Researcher: The target is large ribosomal subunit protein uL18 from Streptomyces coelicolor.

Target sequence: MAYGQKILKGDAYKRAAIKRRHIRIRKNLSGTAERPRLVVTRSNRHIVAQVIDDIKGHTLASASTLDTSIRGGEADKSAQAKQVGALVAERAKAAGVEAVVFDRGGNQYAGRIAALADAAREAGLKF

Starting minibinder: SAYQRLALRLADLIDEPPSEEVAREAMRQLLELMEKGRFPLTEEQLDGIPAVPASPENREILDRMRQAAREAAEAARQ

Computed backbone of the complex, before any changes:
């Protein structure tokens, strides 16, 4: 009786460890078609927002300061970040996306990143 | 990704280059990323690039960028 618990625990532990690794891998691939990943990348002058289905490897929506409707406008960087957030949210909703997982891309949730995220929420993306 | 961060830094240089030579080199590096499929730009986005001095070399780089943008758009439809 006592030996079965150790043997079963060993086998179950191995399967649980494999399962936990697969779960951790899926958390690292955080976007799905139903809840894609909203990821943001920035430089001194530019910011890009993408809505990505990490399972299929598809970008469902994208917007950036490289878009001519935003590029070179009179708006400052924070206002441009809001424009990008609103535009990516509009495009994501047009693609059938209502909720996302926000990925700061290693940036702090401040400044242009926060402006973009707040505008995306105001435009109706849930996260 | 590292490619997106590099591409945006190259775009920064193209927007406000310290010299024509730096702008041309930044455009050449961005073209390389585009041709490798690492940072596809659309033809519309290329229309937003600031005007560069007319020269055969600059024209060639811009023509190749537009071709890479068309090829990326075609590949995305498949």
């Amino acid at each position: 009786m006592a030996y079965g618990q150790k043997i079963l625990k060993g086998d179950a532990y191995k399967r649980a460890a494999i399962k936990r690794r697969h779960i951790r891998i899926r958390k690292n691939l955080s976007g799905t078609a139903e809840r894609p990943r909203l990821v943001v990348t920035r430089s001194n002058r530019h910011i890009v927002a993408q809505v990505i289905d990490d399972i299929k490897g598809h970008t469902l929506a994208s917007a950036s300061t490289l878009d001519t409707s935003i590029r070179g406008g009179e708006a400052d960087k924070s206002a441009q970040a809001k424009q990008v957030g609103a535009l990516v949210a509009e495009r994501a909703k047009a693609a059938g996306v209502e909720a996302v997982v926000f990925d700061r891309g290693g940036n702090q949730y401040a400044g242009r990143i926060a402006a973009l995220a707040d505008a995306a929420r105001e435009a109706g993306l849930k996260f | 990704s590292a490619y997106q961060r590099l591409a945006l830094r190259l775009a920064d240089l193209i927007d406000e280059p310290p010299s024509e030579e730096v702008a041309r080199e930044a455009m050449r590096q961005l073209l390389e990323l585009m041709e490798k499929g690492r940072f596809p730009l659309t033809e519309e986005q290329l229309d937003g690039i600031p005007a560069v001095p007319a020269s055969p070399e600059n024209r060639e780089i811009l023509d190749r960028m537009r071709q890479a943008a068309r090829e990326a758009a075609e590949a995305a439809r498949q």

Modeller: All structures and binding changes here come from prediction, and none is a laboratory measurement.

Researcher: What does Q45R do in the binder's third helix?

Modeller: Predicted affinity falls sharply. Gln45 rests against the target's Leu66 and hydrogen-bonds to Asp67. Arginine might seem a natural partner for that aspartate, but the variant cannot be placed reliably on the target. Its longer, charged side chain may not fit the site.

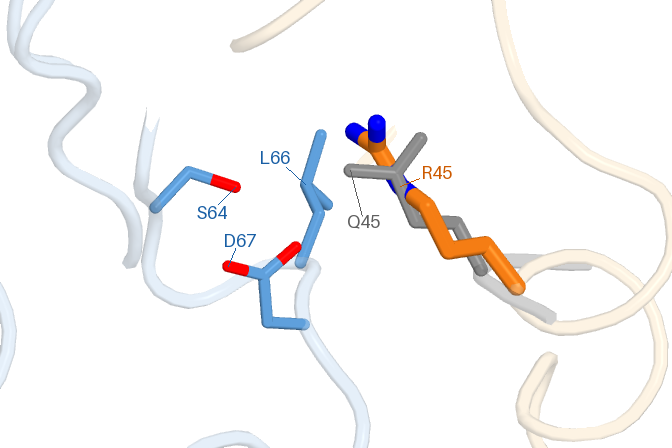
Q45R overlaid on the earlier pose near target Ser64, Leu66 and Asp67, with the old side chain gray, the new orange and target residues blue. Only one of the repeated predictions is pictured each time, with dashes for its possible hydrogen bonds; the discussion ignores those that don't recur across predictions.

Researcher: And P50S, in the loop after that helix?

Modeller: It is disfavored by the calculation. Pro50 only grazes the target's Arg71, and serine makes no lasting contact. The binder's Leu8 also loses a backbone hydrogen bond to target Ser43. Proline restricts backbone motion, so its role may be to hold the loop's shape.

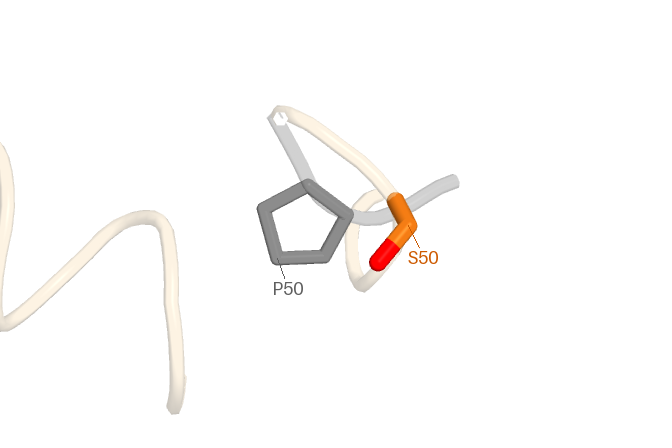
P50S, with the old binder overlaid on the new pose.

Researcher: What about Q45E?

Modeller: It is predicted to be severely damaging, leaving the binding arrangement uncertain. Glutamate has nearly glutamine's shape, but cannot donate a hydrogen bond to target Asp67 and would probably repel it.

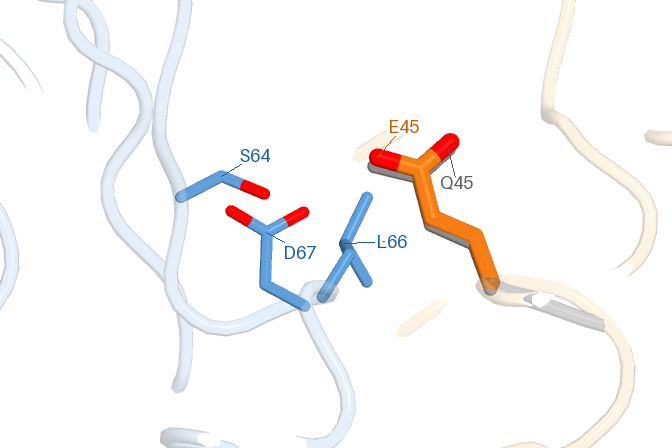
Q45E overlaid on the earlier pose near target Ser64, Leu66 and Asp67.

Researcher: How do G48K and I49P fare together, where the third helix ends?

Modeller: They are predicted to destabilize the complex greatly, and no dependable placement emerges. Gly48 hydrogen-bonds through its backbone to the target's Arg71, which Ile49 just brushes. Lysine could repel that arginine, or proline could distort the backbone; the pair leaves both possibilities open.

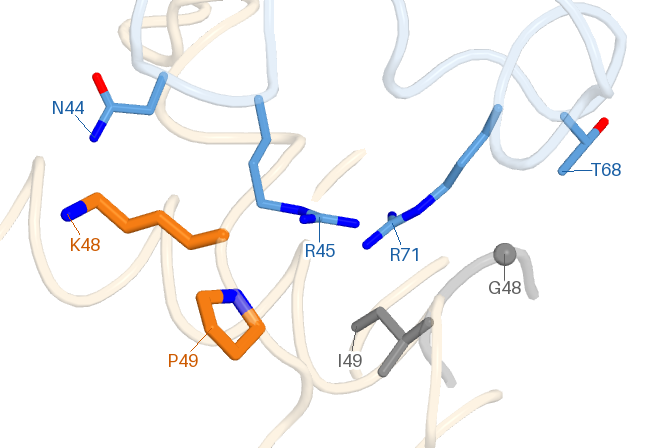
G48K and I49P overlaid on the earlier pose near target Asn44, Arg45, Thr68 and Arg71.

Researcher: Take D12E in the first helix, with E44M in the third.

Modeller: Predicted affinity decreases steeply, and the binder's position becomes unclear. Asp12 hydrogen-bonds to target Ser43 and the backbone of Asn44 and Arg45, while lying against Arg45. Glu44 hydrogen-bonds to target Thr68. A longer acid might overshoot the first site, and methionine is poorly suited to the second, but neither effect is isolated.

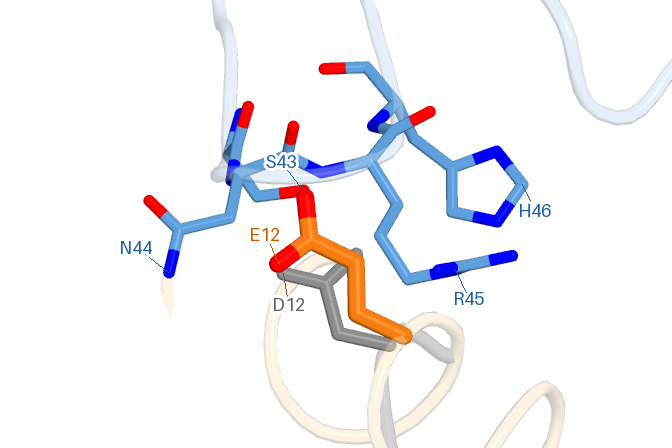
D12E overlaid on the earlier pose near target Ser43, Asn44, Arg45 and His46.

Researcher: What happens with P50F?

Modeller: The calculation strongly disfavors it and settles on no trustworthy arrangement. Proline's faint contact with target Arg71 hardly explains that. As with serine, loop rigidity may be lost, this time with added bulk to accommodate.

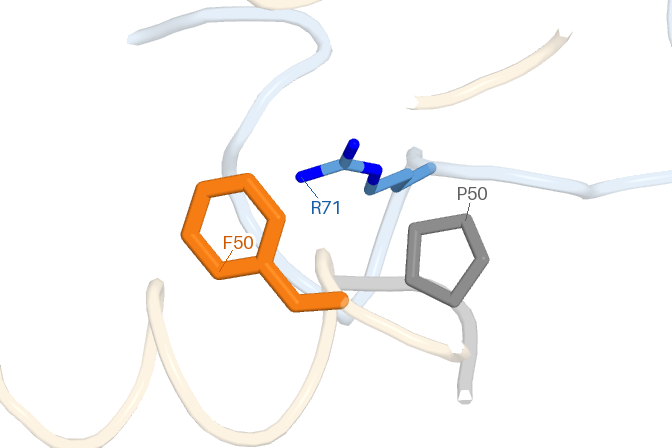
P50F overlaid on the earlier pose near target Arg71.

Researcher: And A54D, further along in a binder loop?

Modeller: Predicted affinity rises, and this becomes the running best. Neither alanine nor aspartate touches the target consistently, so contacts do not explain the gain. Extra negative charge might complement this arginine-rich target from a distance.

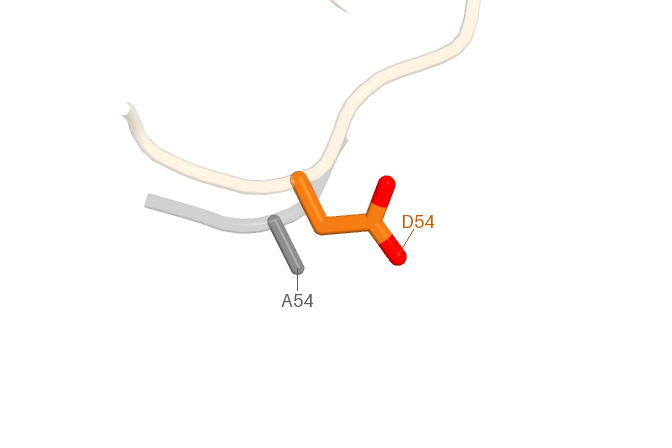
A54D, with no target residue close enough to be drawn.

Researcher: With Asp54 kept, what do L8F and D12S do in the first helix?

Modeller: Together they are predicted to be highly damaging, with no reliable docking. Leu8 nestles among target Thr41, Arg42, His46 and Val48, where phenylalanine may be too large. Serine is shorter than Asp12, lacks its charge, and may not sustain its hydrogen bonds to the target's Ser43 loop. Either could be responsible.

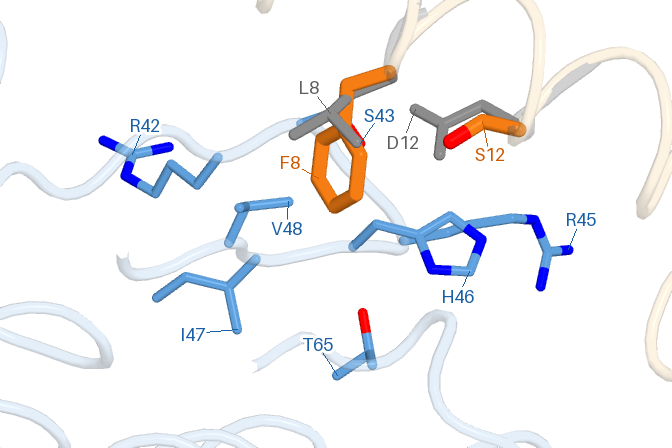
L8F and D12S overlaid on the earlier pose near target Arg42, Ser43, Arg45, His46 and Val48.

Researcher: What about Q4Y, near the start of that helix?

Modeller: Predicted affinity increases greatly, making this the running best. Gln4 hydrogen-bonds to the target's Thr41 and Gln50. Tyrosine gives up the bond to Thr41, keeps one to Gln50, and lies against Thr41, Val48 and Gln50. Its broad ring probably covers this strand surface better while still offering a polar group.

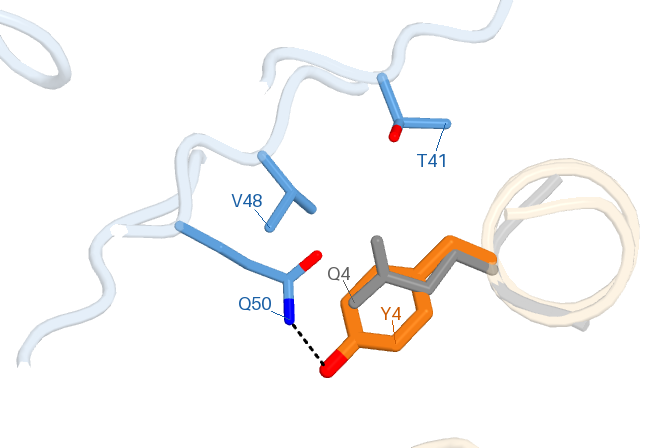
Q4Y beside target Thr41, Val48 and Gln50.

Researcher: On the design with Tyr4 and Asp54, how do the loop mutations S1G and E16M fare?

Modeller: They are strongly disfavored by the calculation. Ser1 skims target Thr41, and glycine loses that contact. Met16 still leans on target Arg45, but cannot form Glu16's salt bridge with it. The missing charge pair is the likelier cause, though the mutations are not separated.

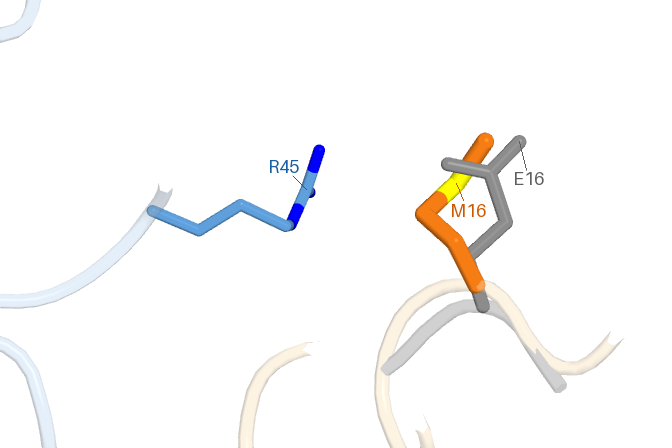
E16M beside target Arg45.

Researcher: And D12T with P50D?

Modeller: Predicted affinity falls a long way, and the complex has no well-defined arrangement. Branched, neutral threonine may not reproduce Asp12's bonds to target Ser43, Asn44 and Arg45. But Pro50, near target Arg71, also goes, and replacing it alone is already unfavorable, so Thr12 cannot be singled out.

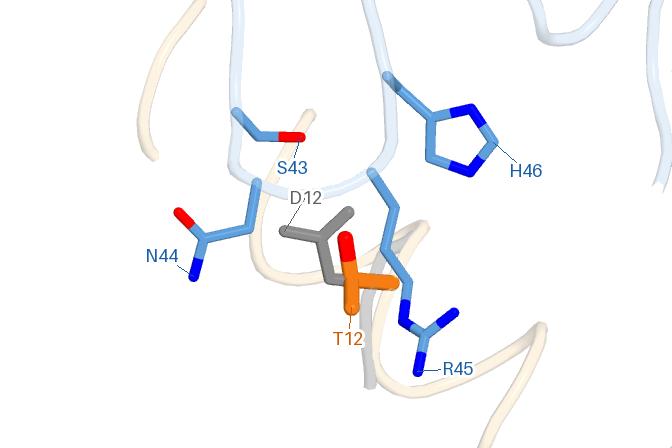
D12T overlaid on the earlier pose near target Ser43, Asn44, Arg45 and His46.

Researcher: What does Y4I do?

Modeller: Predicted affinity decreases relative to the running best. Isoleucine still touches target Thr41 and Val48, but loses both the packing and the hydrogen bond with Gln50. Hydrophobic contact alone apparently cannot match tyrosine's reach and polarity.

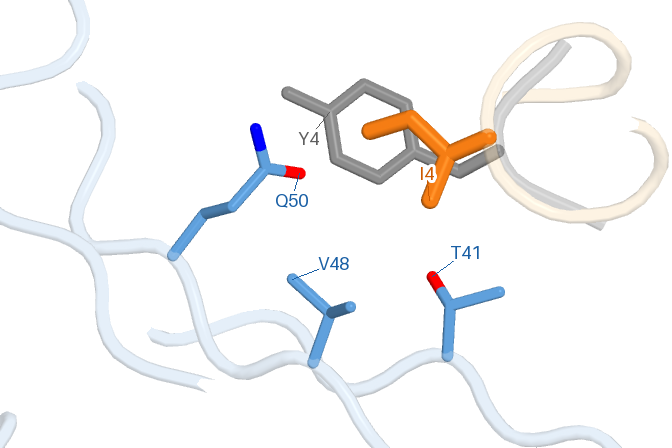
Y4I beside target Thr41, Val48 and Gln50.

Researcher: And Q45I?

Modeller: It is predicted to destabilize the complex substantially. Isoleucine keeps the contact with target Leu66 but cannot hydrogen-bond to Asp67. Taken with arginine and glutamate, this suggests the position needs a side chain that is polar yet neutral.

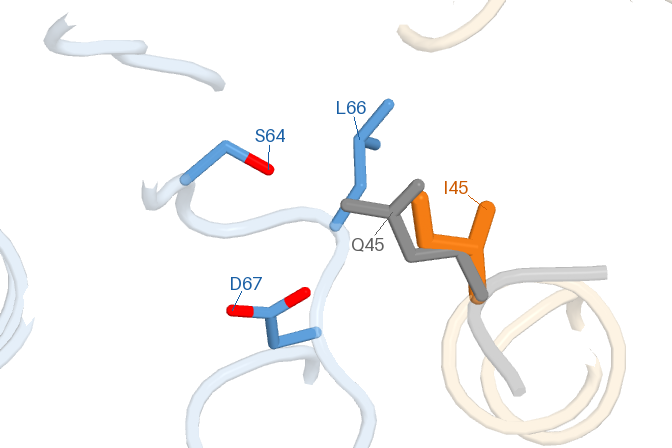
Q45I beside target Ser64, Leu66 and Asp67.

Researcher: What about its neighbor, with E44H?

Modeller: Predicted affinity falls markedly. In the running best, Glu44 both hydrogen-bonds to target Thr68 and rests against it. Histidine keeps a hydrogen bond but loses the packing, while the binder's Ala11 gains contact with target His46. These small shifts explain little; losing the negative charge may matter more.

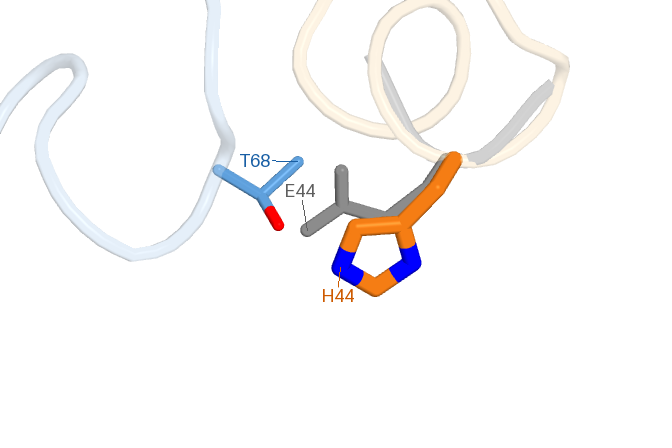
E44H beside target Thr68, with the old binder overlaid on the new pose.

Researcher: How does A11T, in the first helix, fare with E44I?

Modeller: The pair is predicted to be very damaging, and the binder's placement is unresolved. Ala11 lightly touches target His46 and Leu66, where threonine could be crowded. Isoleucine cannot make Glu44's side-chain hydrogen bond to target Thr68. Their shares of the loss are unknown.

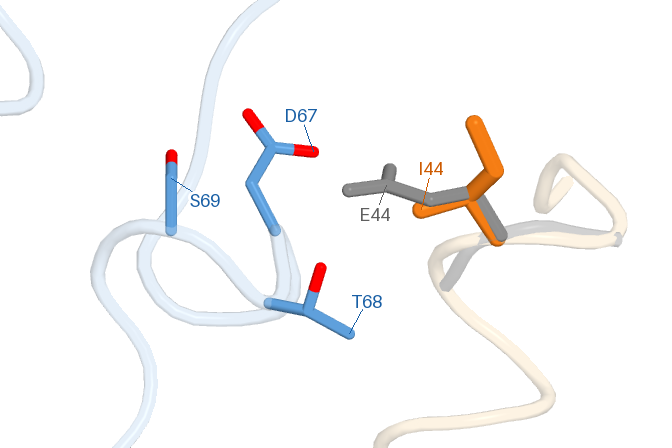
E44I overlaid on the earlier pose near target Asp67, Thr68 and Ser69.

Researcher: And P40E, in the loop before the third helix, with E44D?

Modeller: This pair is favored by the calculation and becomes the running best. Position 40 has no persistent target contact before or after. Asp44 keeps the packing and hydrogen bond with target Thr68 and adds a bond to its backbone, despite sitting near the like-charged Asp67. The binder's Gln45 gains a hydrogen bond to target Ser64, while Phe39 loses contact with target Leu66. The shorter acid may fit this loop better, but Glu40 could also contribute.

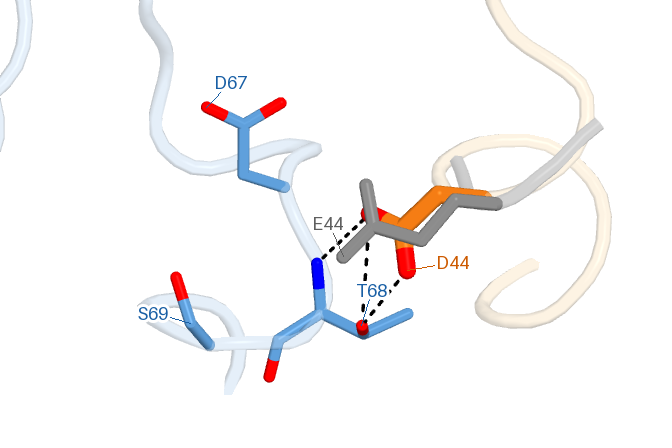
E44D beside target Asp67, Thr68 and Ser69.

Researcher: Which design is best overall?

Modeller: The one carrying Q4Y, P40E, E44D and A54D. Its interface is modelled with confidence, and its predicted binding is far better than that of the starting design.

Final sequence: SAYYRLALRLADLIDEPPSEEVAREAMRQLLELMEKGRFELTEDQLDGIPAVPDSPENREILDRMRQAAREAAEAARQ

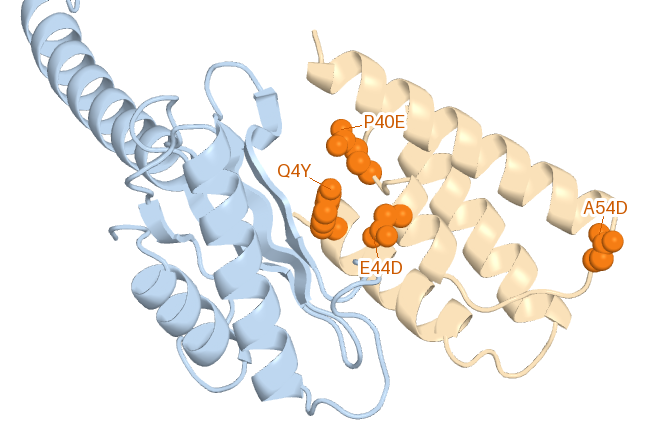
The final complex, with the target pale blue, the binder pale orange and side chains differing from the start as orange spheres.

Researcher: What does this target want from a binder?

Modeller: The predictions favor two contact patches. On the binder's first helix, they favor tyrosine at position 4, covering target Thr41 and Val48 and bonding to Gln50, with Arg5 and Leu8 packing alongside. Asp12, Asp15 and the adjoining Glu16 supply acids for the target's Ser43 to His46 loop and Arg71. Support for Leu8, Asp12 and Glu16 comes from contacts and paired mutations only, and for Arg5 and Asp15 from contacts alone.

On the third helix, they favor an acid at position 44 for target Thr68, with aspartate ahead when accompanied by Glu40. Neutral Gln45 suits target Ser64, Leu66 and Asp67, and Gly48 offers its backbone to target Arg71. Beyond the helix, they favor keeping Pro50 and placing aspartate at position 54, although neither makes much contact.

The calculations argue against a charged or purely hydrophobic residue at binder position 45, a side chain at position 4 that cannot bond to target Gln50, replacing Pro50, and removing the acids that face the target's loops.